Minibinder mutations against bacterial tRNA-specific adenosine deaminase

Target, tRNA-specific adenosine deaminase: MTEALRQARRAYAAAEVPVGAVVVRDGRVIGRAFNQVELLKDATAHAEMLALTQAQAAVGDWRLNDCTLYVTKEPCPMCAGAIVHARVGRVVFGANDPRAGAAGGVLNLLQFPTLNHRCQITAGVRQADCAGLLRQFFAEQRTRPRRADATCP

Starting binder: GLTPAERRLLEILDRAFDRIVDRFRLADADDPNDPSFDPDNPNRIYYVKLDAAYDQLFDLMIRRR

Folding the sequences together gives this model.
């Protein structure tokens, strides 16, 4: 999770929603990304999507059976579907998402019985740090600068 | 958002962390349930200390906002 949190802090630094993801195989990062929806002007440019693409390129296969995906926030339905398609062995997430989470929050697509693959799930790894970063980002977005100079257009 | 100088500093530190993590197989260092977790990895202690220092630096950067 620590490496995924480092990616989430990079998203924060880029004024992106601070979600980070890494794909790990044998203790090594083979895909790393942070949320880039605003940077790429792409609604699907989630950290998980970008990390999975990198990991598949690194292994030379679309299958990631022996890999763990660490993500700082519970995957949405889009990312959960992609994770199942990539045959990811294990998914670890930090902050749960009761409004849009697809790994046990709103629904569980990662272990849906009629799909041709089921991921192992570990929830809550560094949950306080992951959730805290999200809360801090959204609190900053609501804060208006009181000392902004009128000469800054 | 962070200043361009603060973003550059984090980028330098992240590259250093990426090299350490990849060299010493530390990507799962905080997940004892990972199949590749090595409880006897002698570099895990240094990694934990470096991460804690990074967290403190990041917190200082964002608290000034």
């Amino acid at each position: 999770m620590t490496e995924a949190l480092r990616q989430a802090r990079r998203a924060y630094a880029a004024a992106e929603v601070p979600v980070g993801a890494v794909v790990v195989r044998d203790g090594r990062v083979i895909g790393r990304a942070f949320n880039q929806v605003e940077l790429l002007k792409d609604a699907t440019a989630h950290a998980e999507m970008l990390a999975l693409t990198q990991a598949q390129a690194a292994v030379g296969d679309w299958r990631l059976n022996d890999c763990t995906l660490y993500v700082t926030k519970e995957p949405c339905p889009m990312c959960a579907g992609a994770i199942v398609h990539a045959r990811v062995g294990r998914v670890v997430f930090g902050a749960n998402d009761p409004r849009a989470g697809a790994a046990g929050g709103v629904l569980n697509l990662l272990q849906f019985p009629t799909l041709n693959h089921r991921c192992q799930i570990t929830a809550g790894v560094r949950q306080a740090d992951c959730a805290g970063l999200l809360r801090q980002f959204f609190a900053e977005q609501r804060t208006r600068p009181r000392r902004a100079d009128a000469t800054c257009p | 958002g962070l200043t361009p100088a603060e973003r550059r500093l984090l980028e330098i530190l992240d590259r250093a962390f990426d090299r350490i993590v990849d060299r010493f197989r530390l990507a799962d260092a905080d997940d004892p349930n990972d199949p590749s977790f090595d409880p006897d990895n002698p570099n895990r202690i240094y990694y934990v200390k470096l991460d804690a220092a990074y967290d403190q630096l990041f917190d200082l950067m964002i608290r000034r906002r």

All structures and outcomes here are model predictions, and none comes from an experiment.

1. The first candidate mutates Asp31 to Glu in the starting binder, which serves as the reference, the best design so far. Asp31, in the binder's loop, rests against and hydrogen-bonds to target Tyr70 and forms a salt bridge with target Arg90. Introduced into the reference, the mutation produces a predicted loss in binding. The variant cannot be placed reliably on the target, so its contacts are unknown. Since the charge is unchanged, the extra methylene may carry the carboxylate out of position.

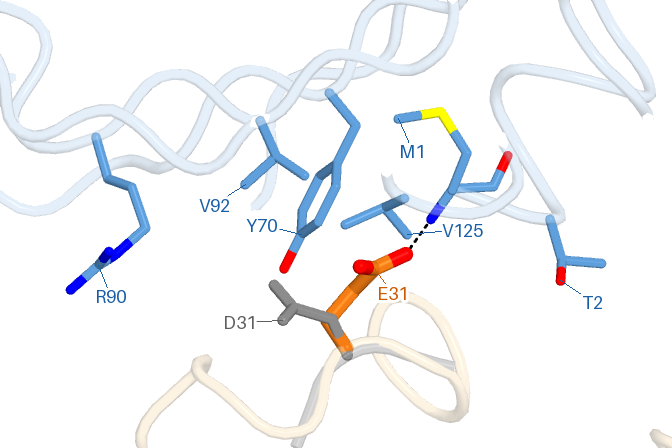
Asp31 to Glu, with the old side chain in gray, the new one in orange and target residues, including Tyr70 and Arg90, in blue. These views use one predicted model apiece and draw its polar contacts as dashes; only those that persist from model to model count as bonds in the text.

2. Arg25 to Leu replaces a binder loop residue that pairs with target Asp26 and lies against target Gly27 and the like-charged Arg28. With this mutation, the computed affinity falls sharply. No dependable bound structure emerges. Leucine carries no charge, and losing the salt bridge probably outweighs any relief from repulsion.

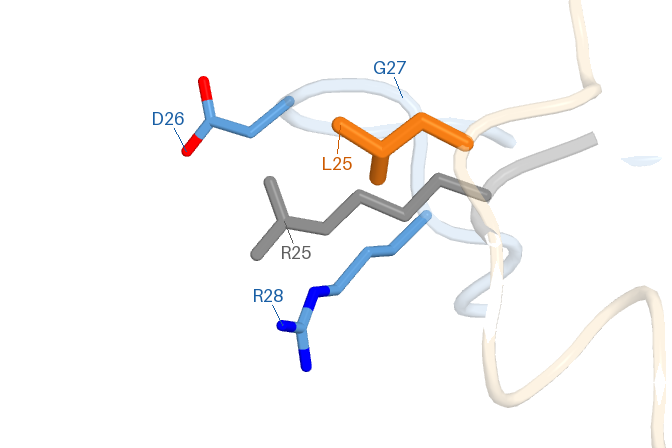
Arg25 to Leu beside target Asp26, Gly27 and Arg28.

3. Ala27 to Lys alters a binder loop residue that nestles against target Val24, Gly27 and Arg28 and shares a backbone hydrogen bond with that glycine. What the mutation produces in the model is much weaker binding. The binding mode becomes uncertain, plausibly because a long, charged side chain does not fit where the backbones meet.

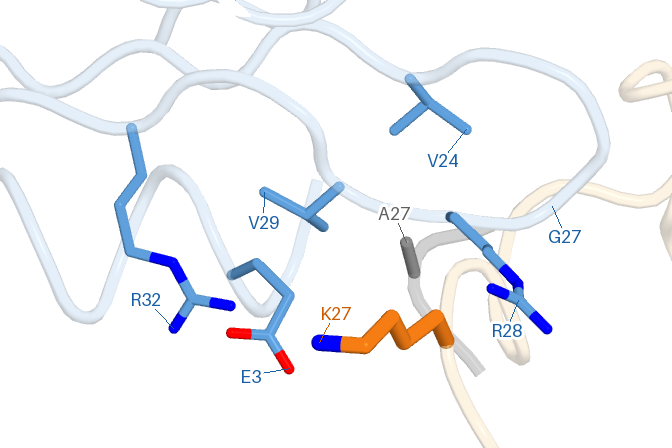
Ala27 to Lys near target Val24, Gly27, Arg28 and Val29.

4. This candidate combines Asn33 to Asp in the loop with Asp55 to Glu in helix 2. Asn33 only grazes target Arg90, while Asp55 forms salt bridges with target Arg9 and Arg126. The predicted interaction with the target benefits, and the double mutant becomes the reference. Asp33 remains marginal. Glu55 keeps both bridges and now also lies against Arg9, although it approaches the target's negatively charged Asp129. Its longer reach may help, but neither mutation is tested alone.

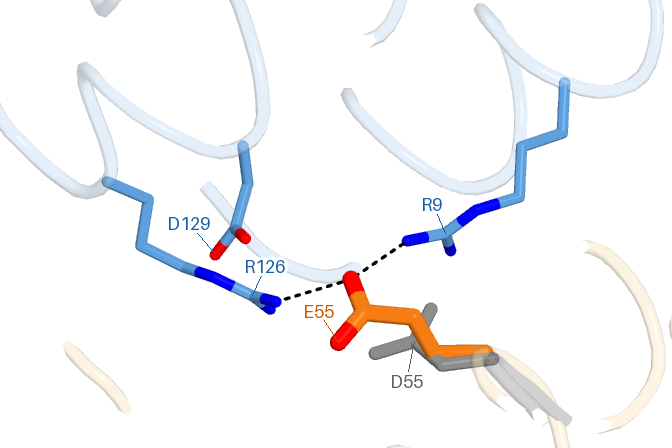
Asp55 to Glu with target Arg9, Arg126 and Asp129.

5. Tyr54 to Phe removes the hydroxyl from a helix 2 ring that sits on target Arg6 and Arg9. The variant is expected to bind far less strongly. Phe54 merely brushes Arg9, while binder Asp14 gains a backbone hydrogen bond to Arg6. The hydroxyl may help the ring sit in these polar surroundings.

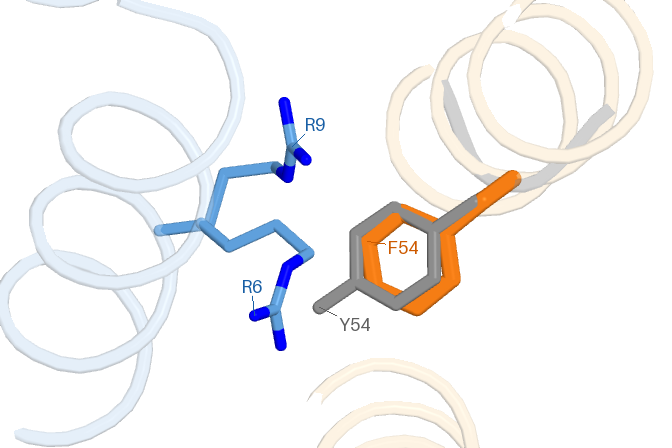
Tyr54 to Phe beside target Arg6 and Arg9.

6. Asp40 to Asn neutralizes a binder loop residue with no lasting target contact. Introduced into the reference, it produces essentially no change in predicted binding and is not kept. Asn40 also makes no stable contact, which probably explains the indifference, though binder Asp30 stops packing against target Thr2.

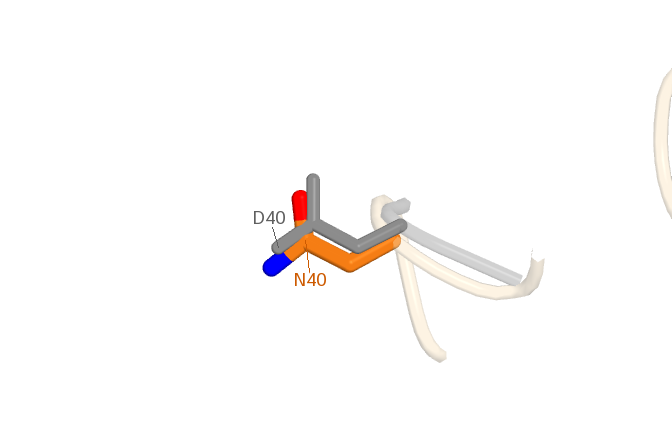
Asp40 to Asn, with no target residue near enough to draw.

7. Val48 to Leu enlarges a helix 2 residue that does not consistently reach the target. With this mutation, the modelled affinity rises, and Leu48 joins the reference. It lightly touches target Thr2, and binder Asp18 gains a salt bridge with target Arg10. The gain may reflect the added reach, a small shift in how the binder sits, or both.

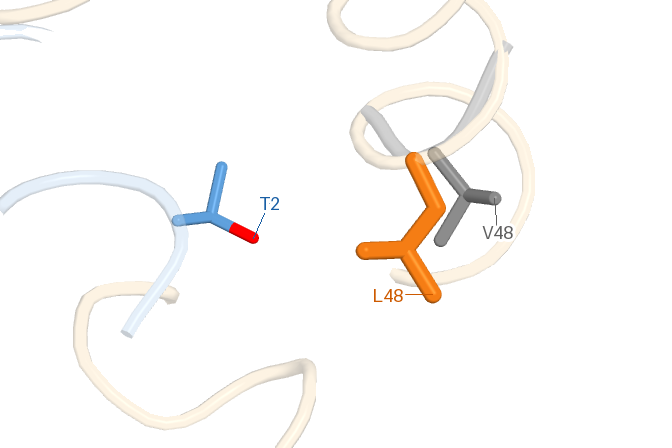
Val48 to Leu near target Thr2.

8. Asp30 to Phe in the loop is paired with Tyr47 to Phe in helix 2. Asp30 lies against target Met1 and Thr2, hydrogen-bonding to their backbone and to the threonine itself. Tyr47 contacts Thr2 and hydrogen-bonds to target Glu3. What the pair produces is far weaker predicted binding. The model settles on no clear complex. Both mutations remove hydrogen-bonding groups facing the target's N-terminus, a likely cost that cannot be divided between them.

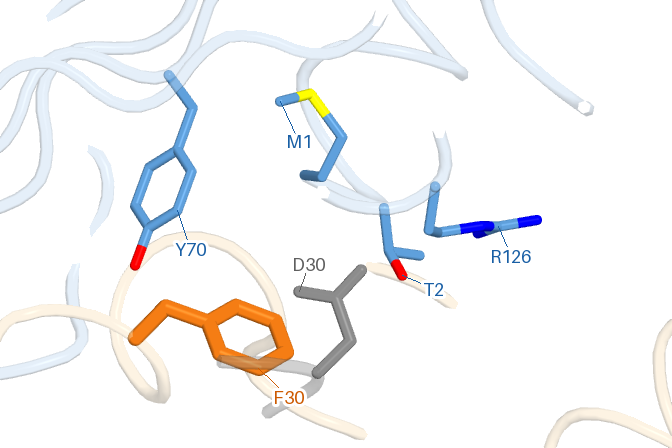
Asp30 to Phe, overlaid on the earlier design's pose, with target Met1, Thr2, Tyr70 and Arg126.

9. Asp14 to Glu lengthens a helix 1 residue that lies against target Arg6 and Arg10 and forms a salt bridge with the latter. The computed interaction suffers badly. Glu14 makes the same contacts, and the only loss is distant, between binder Ile62 and target Gln136. The contacts do not explain so large a drop.

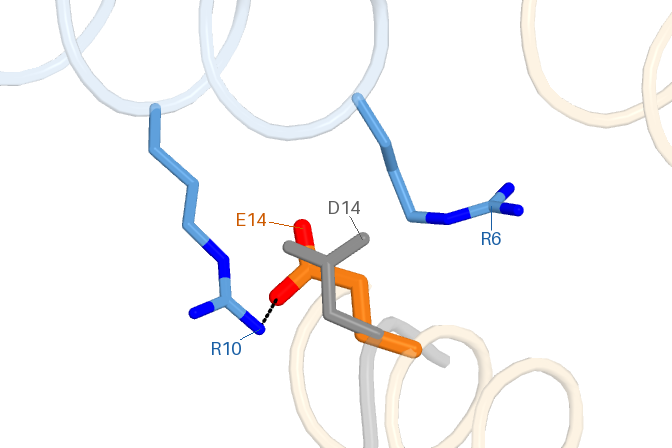
Asp14 to Glu with target Arg6 and Arg10.

10. Asp31 to Leu puts a hydrophobic side chain in place of the loop carboxylate that engages target Tyr70 and Arg90. The variant is predicted to bind much less strongly. Its position on the target is unresolved, but leucine's side chain can supply neither the hydrogen bond nor the salt bridge. Together with the glutamate result, this suggests that both charge and length matter here.

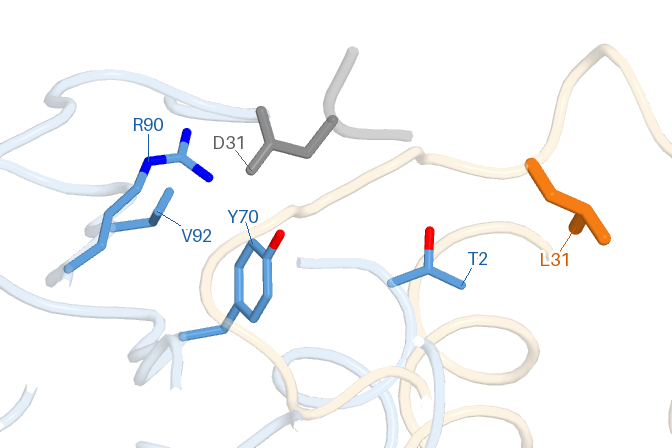
Asp31 to Leu, overlaid on the earlier design's pose, near target Tyr70, Arg90 and Val92.

11. Leu26 to His changes a binder loop residue whose backbone hydrogen-bonds to that of target Gly27. Introduced into the reference, it produces a large loss in modelled binding. No trustworthy arrangement is found. Histidine could make the same backbone bond, so the leucine side chain may instead help shape the loop.

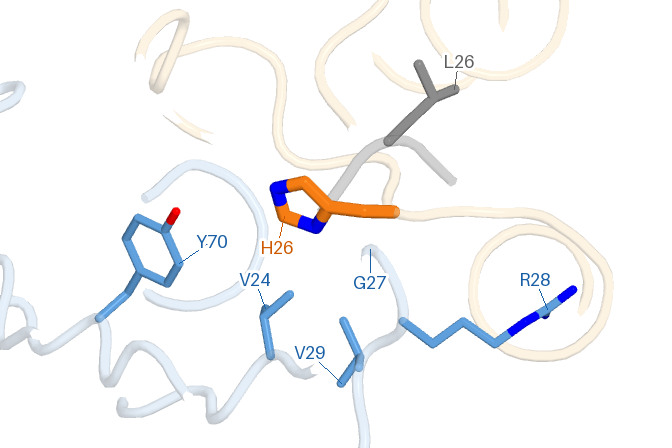
Leu26 to His near target Val24, Gly27, Arg28 and Tyr70.

12. Asp14 to Ile removes the helix 1 charge that sits against target Arg6 and pairs with target Arg10. With this mutation, the predicted affinity falls steeply. Ile14 touches both arginines but forms no salt bridge. Binder Glu11 picks up a bridge to Arg10, while binder Asp18 loses its own and binder Arg25 loses contact with target Gly27. Packing alone seems insufficient at position 14.

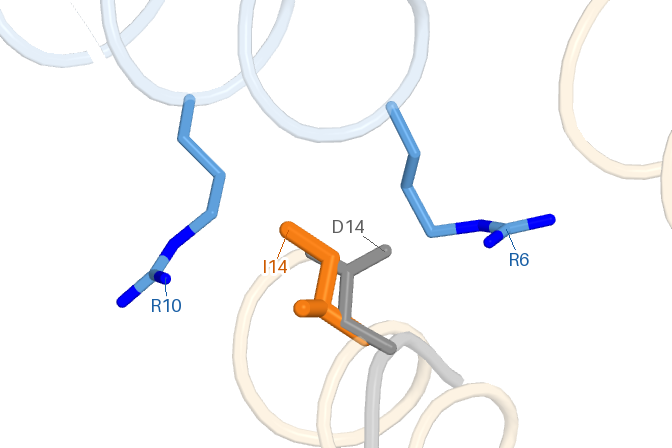
Asp14 to Ile with target Arg6 and Arg10.

13. Ala27 to Gly removes the methyl group from the loop residue that meets target Val24, Gly27 and Arg28. What this produces is tighter predicted binding, and the candidate becomes the reference. The alanine's packing disappears, but the backbone hydrogen bond to target Gly27 survives. Binder Asp14 and Asp18 gain salt bridges with target Arg6, and Asp14 trades its packing on that arginine for a backbone hydrogen bond. Backbone hydrogen bonds are lost between binder Asp22 and target Arg28 and between binder Asp30 and target Met1. A smaller, more flexible residue may let helix 1 settle better, consistent with the poor showing of bulky lysine.

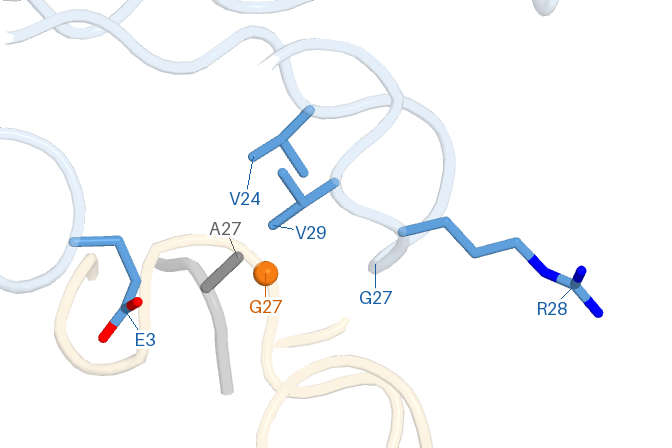
Ala27 to Gly near target Val24, Gly27, Arg28 and Val29.

14. Asp14 to Glu in helix 1 comes with Asp34 to His in the loop. Asp14 now bridges target Arg6 and Arg10, whereas Asp34 only skims target Val24, Tyr70 and Arg90. The modelled interaction suffers greatly. Glu14 keeps both bridges but lacks the backbone hydrogen bond to Arg6, and His34 leans on target Asp26. Contacts with target Met1 and Thr2 pass from binder Asp28 to Asp30. Candidate 9 makes Glu14 the likelier cause, though His34 may contribute.

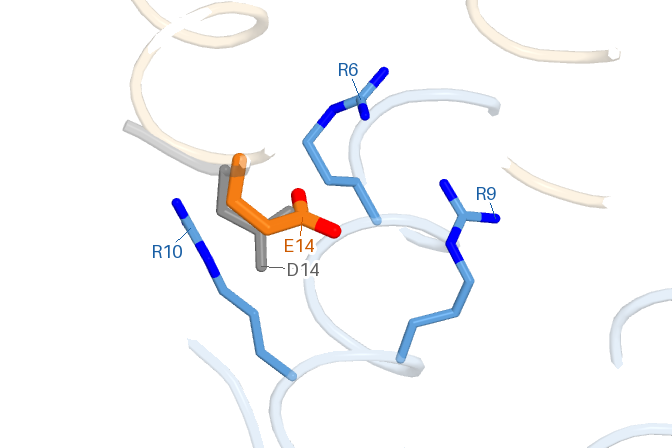
Asp14 to Glu with target Arg6, Arg9 and Arg10.

15. Tyr54 to Phe returns in the current reference, where the helix 2 tyrosine rests on target Arg6 alone. The variant is expected to bind less strongly. Phe54 contacts both Arg6 and target Arg9, while binder Ala29 leaves target Thr2 and a repulsion between binder Asp51 and target Glu3 eases. Phenylalanine loses ground whether its packing shrinks or grows, so the hydroxyl appears useful for a reason the contacts do not reveal.

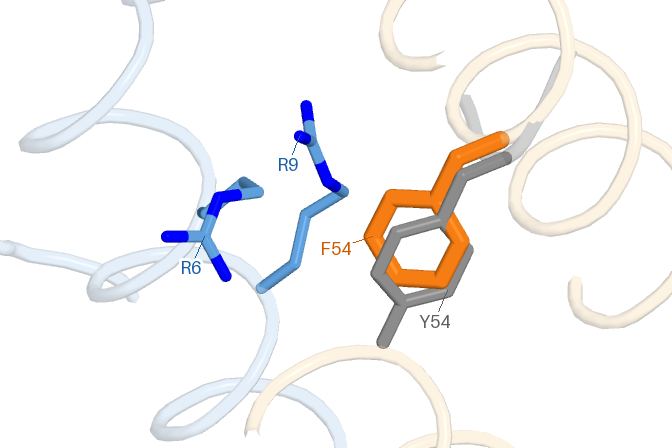
Tyr54 to Phe with target Arg6 and Arg9.

16. Asp14 to Glu is combined with Phe17 to Met, both in helix 1. Asp14 pairs with target Arg6 and Arg10, and Phe17 lies against Arg6. Introduced into the reference, the mutations produce a large predicted loss in binding. Met17 still contacts Arg6, but Glu14 loses its salt bridge to that residue. Among other shifts, binder Ala29 leaves target Thr2 and binder Glu55 packs against target Arg9. Every Glu14 candidate fares poorly, so the effect of methionine remains unknown.

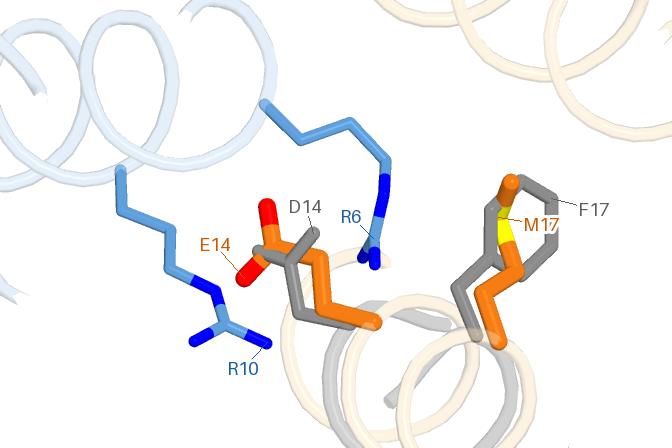
Asp14 to Glu and Phe17 to Met with target Arg6 and Arg10.

The best design is candidate 13, carrying Ala27 to Gly, Asn33 to Asp, Val48 to Leu and Asp55 to Glu. It is predicted to bind far better than the starting binder, with a confidently modelled interface.

Final binder: GLTPAERRLLEILDRAFDRIVDRFRLGDADDPDDPSFDPDNPNRIYYLKLDAAYEQLFDLMIRRR

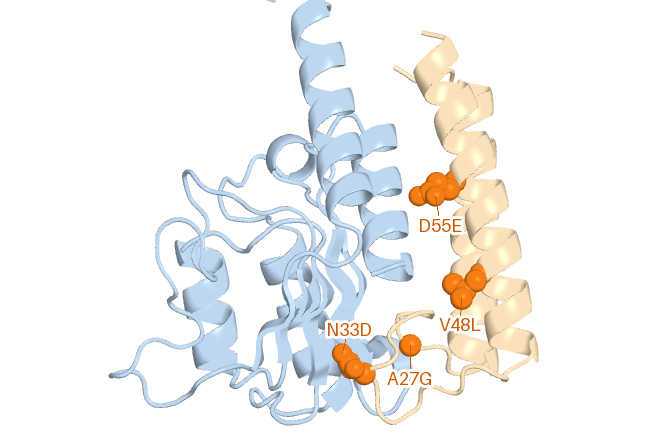
The final complex, with the target in pale blue, the binder in pale orange and the mutated side chains as orange spheres.

The predictions favor a binder that meets the target's arginines with carboxylates. Binder Asp14, Asp18 and Asp22 collectively engage target Arg6, Arg10 and Arg32, while binder Asp51 and Glu55 share target Arg9, with Glu55 also reaching target Arg126. Position 14 prefers aspartate to both glutamate and isoleucine. On helix 2, tyrosine is favored at 54 and leucine at 48. Binder Phe58 and Ile62 cover the patch around target Tyr12, though neither is varied.

In the binder's loop, the predictions favor arginine at 25 for target Asp26, leucine at 26, glycine at 27 where the backbones meet, and a short carboxylate at 31 for target Tyr70 and Arg90. They disfavor lysine at 27, stripping the polar groups from 30 and 47 together, and lengthening or neutralizing the aspartates at 14 and 31, where even a conservative mutation costs predicted affinity.